User: The target is a DUF2116 family Zn-ribbon domain-containing protein from Bacteroidota, possibly just one domain of it.

Target sequence: MEKKTCLNCGAPVQGRADKKFCDDQCRNNYNYKQYADNSNFMRRINHRLKKNRNILESLIPSGEDMTKTPKDRLMREGFDFVYFTHTYETKKGAVYHFCYDYGYLALEGDWYLIVKRKES

Starting nanobody, numbered sequentially along the chain: QVQLVESGGGLVQPGGSLRLSCAASGITFDIYLVGWYRQAPGKQRELVARSPDDEFTYYADSVKGRFTISRDNDKSTVYLQMNSLKPEDTAVYYCNIDYYDSSSNTYKSSWGQGTQVTVSS

Modelled complex:
């Protein structure tokens, strides 16, 4: 017969078969840790998105709303093309990718147009 | 070689309207970044409007809501509709097109000679 143990602290647990924790404090701590783990995952994703956004912002000269840059420049800055928040497709089929309020559009010759979205 | 010719400038009273045109030759006009700039006497050239396409445009704060950039790719022509004109809009207006040069794998700019817009009573 395998002893059941607290999911939080690992101590033996006595009582009903569905009892998972020593007490309310262990249950609360366990639930907090599970919530924190999910939050860490989302924070890591948002960190990559924010980094991408900041790279795009840094490429646009002060006082400008857009610039063109070769793909190699984005790669050197550490831009990660996997992470974007959304896309916008024009009527002519051009597809902008956005990291929040900054976007990029693939151009000919492995160039990219970098844009700042106007305030909505 | 890409050539740009602006037209449509002139003298207008405050509150009036003008439509500037920029005819382009020497390019296929499908995916180029187009823009309008202006330069008043004693000032640096400043951006008025830029557009990589008809649906995604940028305007200087000073002209937002009054000016509209557009293009007709079939006619290789870029337009600037200027409404509610003010004396501070007085300047030479320049058309600009950035185009891809495959031989150098770079983007190049072509500029027109400019058209004068004067807003005075």

Model: Every structure and binding effect here, however plausible, is computed rather than measured.

User: What does Leu33Glu + Thr57Val + Thr106Ala do to the nanobody?

Model: Predicted binding is reduced, and no reliable pose emerges. In the starting design, Leu33 in CDR1 rests on target Met66, the backbone of Thr57 in CDR2 hydrogen-bonds to target Lys118, and Thr106 in CDR3 grazes target Trp111. A charge beside methionine may be costly, but the three changes cannot be separated.

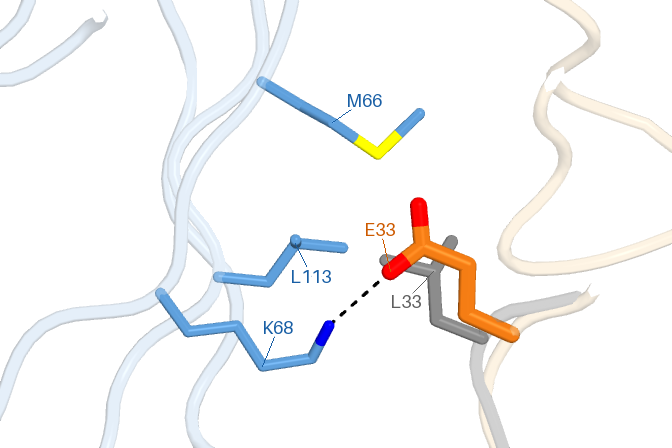
Leu33Glu near target Met66, Lys68 and Leu113, with the old side chain gray, the new one orange and target residues blue. Only one of the repeated predictions is pictured each time, with dashes for its possible hydrogen bonds; the description keeps to bonds found in a majority of the models.

User: How about Glu55Asp + Tyr58Val, both in CDR2?

Model: Predicted affinity increases, making this the template, the design that further changes build on. Like Glu55, Asp55 hydrogen-bonds to target Tyr88 and touches Thr90. It gives up a bond to the target's Lys91 backbone but gains a salt bridge and a backbone hydrogen bond with Lys118. Tyr58 lay against target Asp65, Met66, Lys116 and Lys118, whereas Val58 touches only Asp65. The smaller pair may let Lys118 meet the acid.

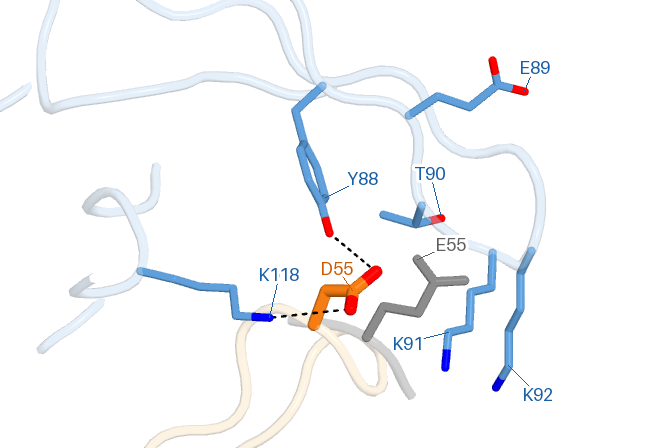
Glu55Asp with target Tyr88, Thr90, Lys91 and Lys118.

User: And Asp54Leu + Thr106Asp?

Model: Predicted binding is sharply reduced, with no trustworthy pose. Asp54 in CDR2 only brushes target Lys92, as Thr106 does target Trp111, so these light contacts explain little. Losing an acid near lysine, or altering loop shape, could be responsible.

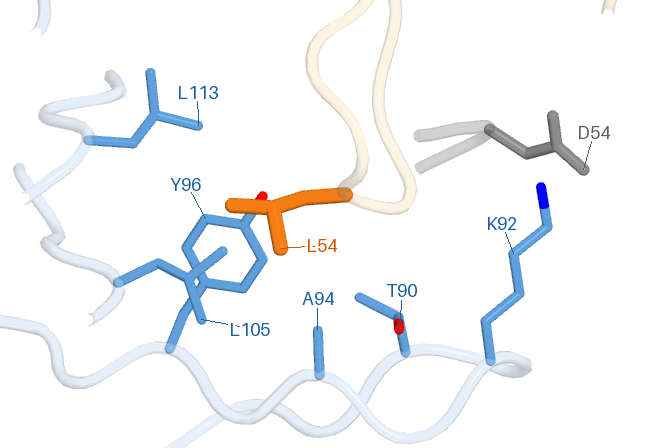
Asp54Leu laid onto the earlier design's pose, near target Thr90, Lys92 and Tyr96.

User: What happens with Tyr32Leu + Val58Tyr + Tyr100Ile?

Model: Predicted affinity decreases steeply, and the binder cannot be placed with confidence. In the template, Tyr32 in CDR1 leans on target Leu107, Val58 on target Asp65, and Tyr100 in CDR3 on target Glu108 and Gly109. All three contact areas change together, so the cause is unclear.

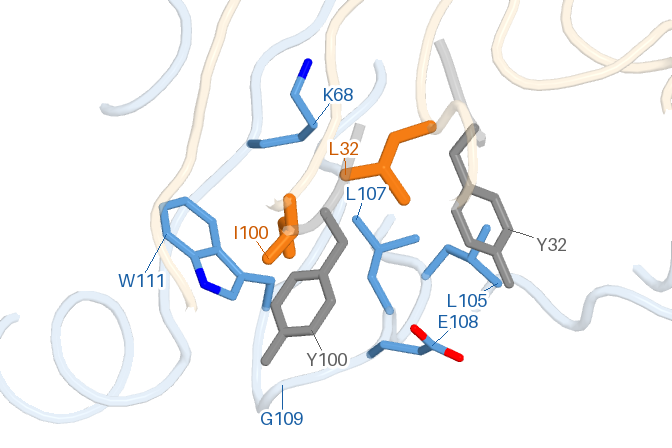
Tyr100Ile and Tyr32Leu near target Leu107, Glu108 and Gly109.

User: What about Val58Tyr + Asn105Gly?

Model: Predicted binding is reduced. Tyr58 touches only target Asp65, as valine did, while Asp55 and Phe56 lose their salt bridge and packing with target Lys118. In CDR3, Gly105 keeps the backbone hydrogen bond to target Trp111 but loses asparagine's contact with Gly109. The larger ring at 58 may be disturbing Lys118.

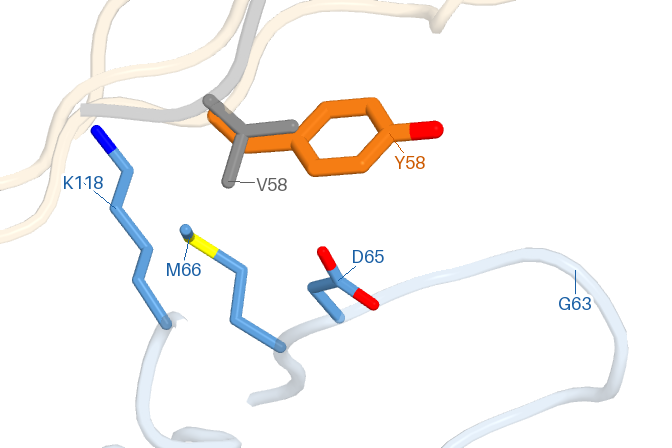
Val58Tyr with target Asp65, Met66 and Lys118.

User: How does Tyr100Glu + Asn105Phe fare?

Model: There is a large decrease in predicted affinity, and the pose is uncertain. Glutamate replaces a ring that lay against target Glu108, where like charges could repel. Phenylalanine also adds bulk where Asn105 met target Gly109 and Trp111.

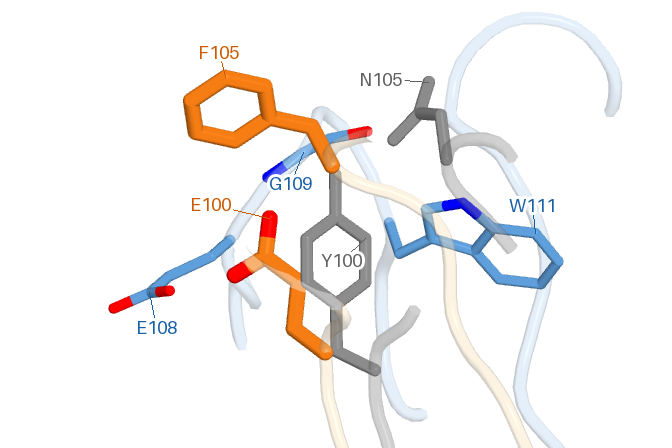
Tyr100Glu and Asn105Phe near target Glu108, Gly109 and Trp111.

User: And Phe56Val + Tyr107Trp?

Model: Predicted affinity decreases. Phe56 in CDR2 nestles among target Tyr88, Tyr96, Phe98, Val115 and Lys118, while valine reaches only Tyr96. Asp54 gains a salt bridge to target Lys92, but Asp55 loses its bridge to Lys118 and Asp53 its hydrogen bond to Tyr96. Trp107 in CDR3 preserves tyrosine's contacts with target Lys68, Leu107, Trp111 and the Glu108 backbone, so the underfilled aromatic patch is the likelier cause.

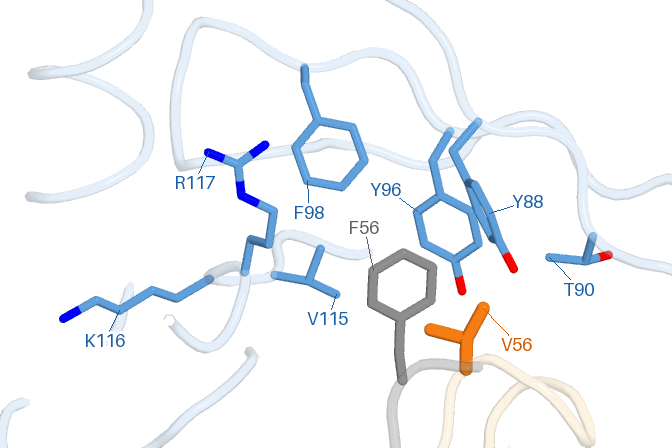
Phe56Val with target Tyr88, Tyr96, Phe98 and Val115.

User: What does Tyr100Glu + Asn105Leu give?

Model: Predicted binding is greatly reduced, again without a dependable pose. The acid near target Glu108 remains a suspect, although this step also puts a hydrophobic residue in place of Asn105 beside target Gly109.

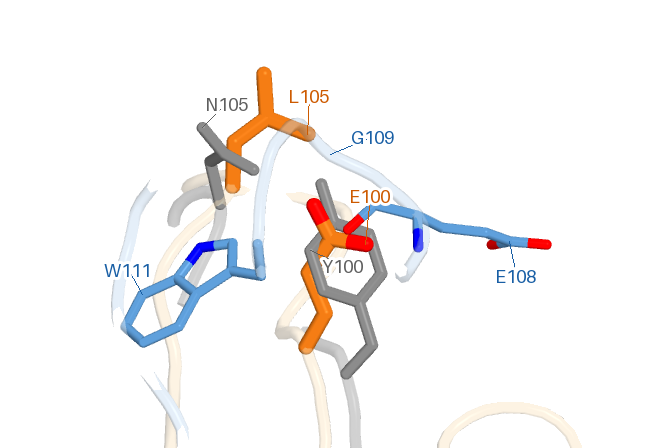
Tyr100Glu and Asn105Leu near target Glu108, Gly109 and Trp111.

User: How about Tyr32Phe + Tyr100Arg + Asn105Phe?

Model: Predicted binding is reduced. Phe32 keeps tyrosine's contact with target Leu107, and Arg100 forms a salt bridge with target Glu108 but no longer touches Gly109. Phe105 makes no lasting contact, dropping the bond to target Trp111, and Asp55 and Phe56 lose their bridge and packing with target Lys118. The new charge pair apparently cannot offset these losses.

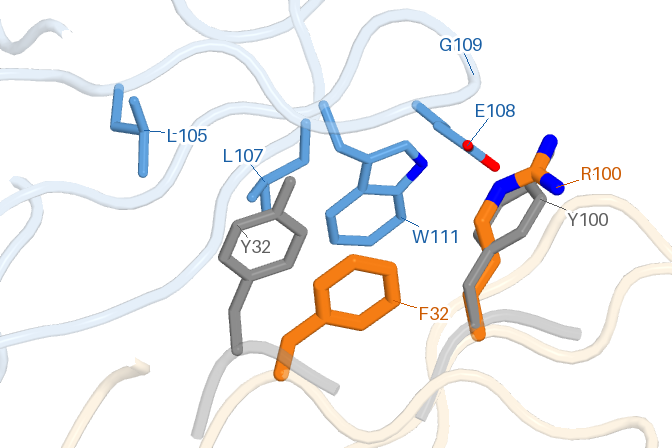
Tyr100Arg and Tyr32Phe with target Leu107, Glu108 and Gly109.

User: What happens with Asp55Thr + Phe56Val?

Model: Predicted affinity decreases, and no convincing pose is found. Threonine lacks the charge that paired Asp55 with target Lys118, and valine lacks the ring that spanned target Tyr88, Tyr96 and Phe98. Either loss could loosen CDR2.

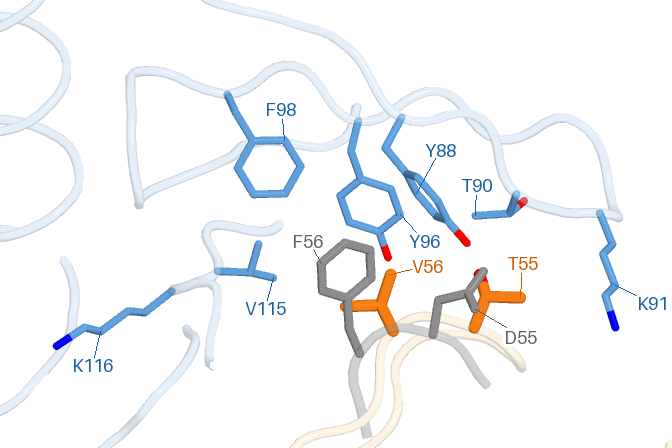
Phe56Val and Asp55Thr near target Tyr88, Thr90, Tyr96 and Phe98.

User: And Tyr32Ile + Lys108Arg?

Model: Predicted binding is improved, and both changes enter the template. Ile32 sits against target Leu107 as tyrosine did, a natural pairing of aliphatic side chains. The binder's position 108, in CDR3, has no persistent contact before or after. Meanwhile Asp53 trades its hydrogen bond to target Tyr96 for a salt bridge with Lys92. The contacts do not reveal which change matters.

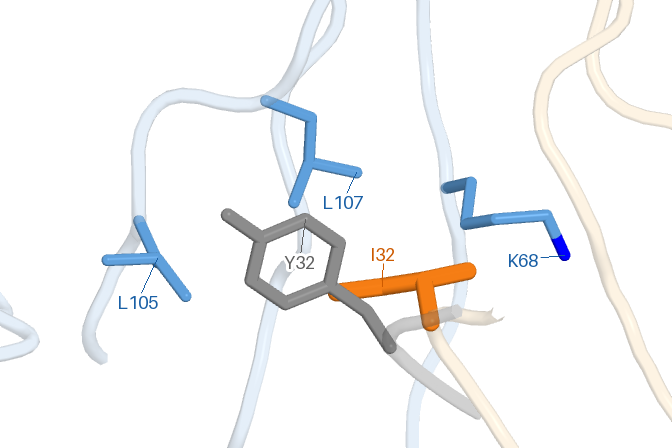
Tyr32Ile with target Lys68, Leu105 and Leu107.

User: What about Leu33Phe + Asp53Trp?

Model: Predicted affinity falls sharply, leaving the pose unresolved. Leu33 fits against target Met66 and Leu113, where a ring may be too bulky. Tryptophan at 53, in CDR2, adds more bulk and removes the acid paired with target Lys92.

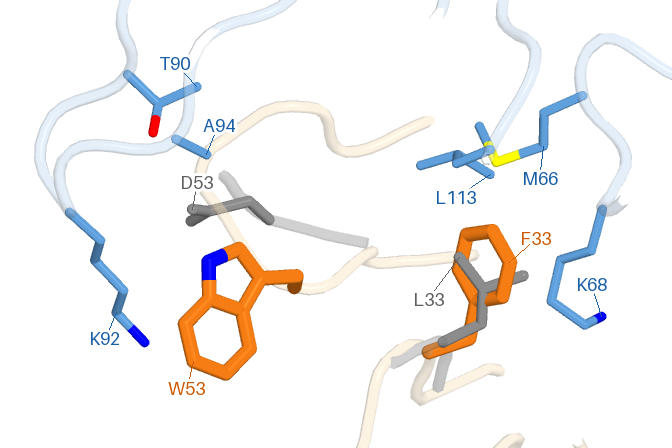
Leu33Phe and Asp53Trp near target Met66, Lys92 and Leu113.

User: How does Leu33His + Tyr107Arg do?

Model: Predicted binding is strongly reduced, with no reliable placement. Histidine brings a polar ring to the greasy surface of target Met66 and Leu113. Arginine replaces a ring lying against target Lys68, Leu107 and Trp111, and its charge could repel that lysine.

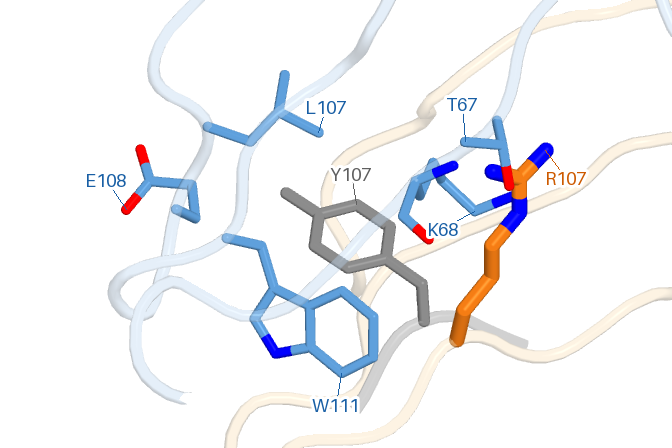
Tyr107Arg laid onto the earlier design's pose, near target Lys68, Leu107 and Trp111.

User: And Leu33Ile + Val34Ala, both in CDR1?

Model: Predicted affinity increases, so this becomes the template. Ile33 keeps leucine's contact with target Met66 and touches Lys68 instead of Leu113. Neither residue at 34 has a stable target contact, and the binder's Asp30 is no longer close to the like charge of target Glu108. A subtle resettling of CDR1 may explain the gain, with either change contributing.

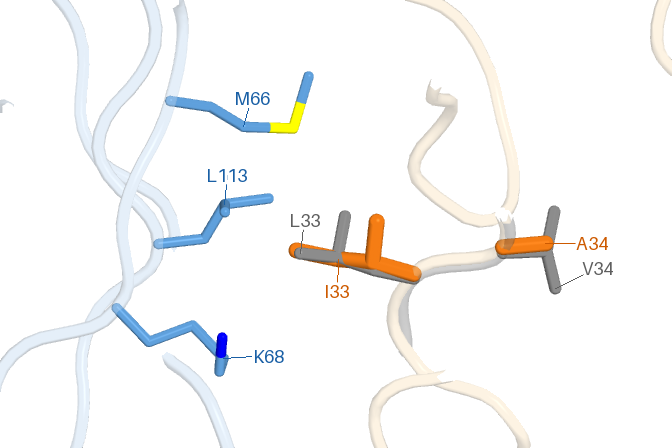
Leu33Ile and Val34Ala with target Met66, Lys68 and Leu113.

User: What does Val58Tyr + Ser109Glu do?

Model: Predicted binding is reduced. Beyond valine's contact with target Asp65, Tyr58 reaches Met66 and Lys116 and hydrogen-bonds to the Lys116 backbone. Yet Asp55 and Phe56 again lose their bridge and packing with target Lys118. The binder's position 109, in CDR3, makes no consistent contact either way. The recurring pattern suggests that tyrosine at 58 costs more at Lys118 than it adds.

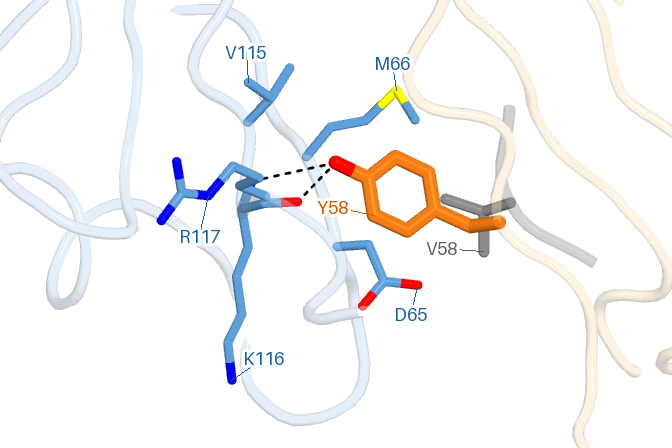
Val58Tyr with target Asp65, Met66 and Lys116.

User: How about Tyr100Ser + Tyr107Asn?

Model: Predicted affinity decreases. Ser100 loses the contacts with target Glu108 and Gly109 and only skims Lys68 and Trp111. Asn107 hydrogen-bonds to target Lys68 and still touches Trp111, but loses Leu107 and the bond to the Glu108 backbone. Other contacts shift, with Arg50 in CDR2 gaining a salt bridge to target Glu64, but small polar residues seem unable to replace the two rings.

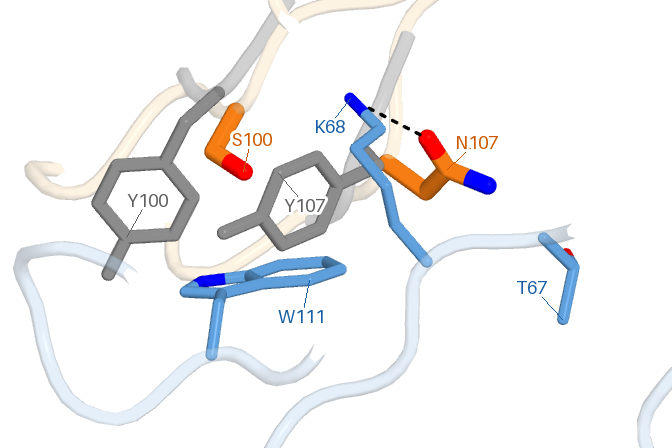
Tyr107Asn and Tyr100Ser near target Thr67, Lys68 and Trp111, with the old binder laid onto the new pose.

User: And Ser102Arg + Asn105Gly + Ser109Asn, all in CDR3?

Model: Predicted binding is improved, and all three are kept. Ser102 had no regular contact, whereas Arg102 forms a salt bridge with target Glu108, which Tyr100 still touches. Gly105 gives up asparagine's bonds to target Gly109 and Trp111, and the binder's position 109 remains without a steady partner. Arg50 also pairs with target Glu64 and is no longer close to the like charge of Lys68. The added charge pairs plausibly help, though no change is isolated.

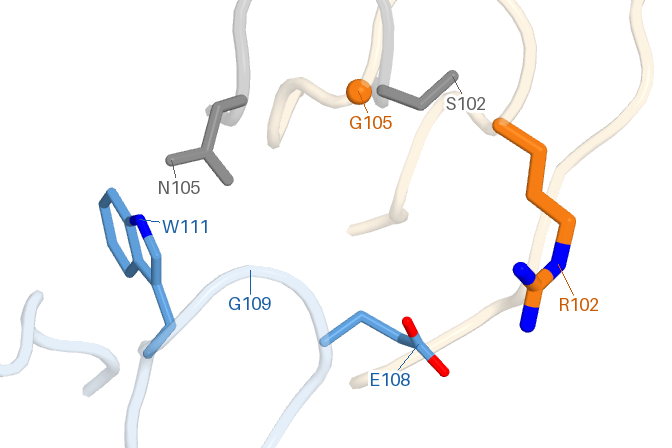
Asn105Gly and Ser102Arg with target Glu108, Gly109 and Trp111.

User: Which design is best overall?

Model: The one from that step, with a confidently modelled interface and predicted binding greatly improved over the start. It carries Tyr32Ile + Leu33Ile + Val34Ala + Glu55Asp + Tyr58Val + Ser102Arg + Asn105Gly + Lys108Arg + Ser109Asn.

Final sequence: QVQLVESGGGLVQPGGSLRLSCAASGITFDIIIAGWYRQAPGKQRELVARSPDDDFTVYADSVKGRFTISRDNDKSTVYLQMNSLKPEDTAVYYCNIDYYDRSSGTYRNSWGQGTQVTVSS

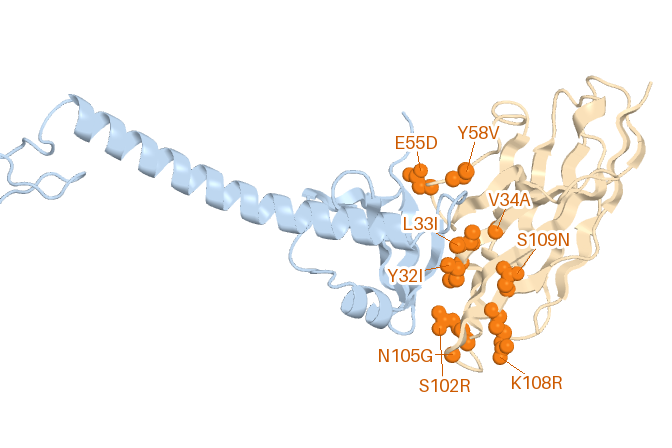
The final complex, target pale blue and binder pale orange, with side chains that differ from the start as orange spheres.

User: What does this target want from a binder?

Model: The predictions favor hydrophobic cover for its strands, bordered by complementary charges. Since changes come in groups, individual preferences are inferences.

In CDR1, the favored design uses aliphatic Ile32 and Ile33 to cover target Met66, Lys68, Leu107 and Leu113. In CDR2, Phe56 supplies a ring for the patch around target Tyr88, Tyr96 and Phe98, and Pro52 rests on Met66 and Leu113. Acidic Asp53 and Asp55 pair with target Lys92 and Lys118, Asp54 hydrogen-bonds around Thr90, and Arg50 pairs with Glu64, while position 58 stays small. In CDR3, aromatic Tyr107 lies against target Lys68, Leu107 and Trp111, Asp98 pairs with Lys68, and Tyr100 and Arg102 meet Glu108 with a ring and a positive charge.

The predictions argue against a charge or ring at binder position 33, removing the acids at 53 to 55, shrinking Phe56, restoring tyrosine at 58, large hydrophobic residues at 105, and giving up the rings at 100 or 107, especially for an acid facing target Glu108 or a base facing target Lys68.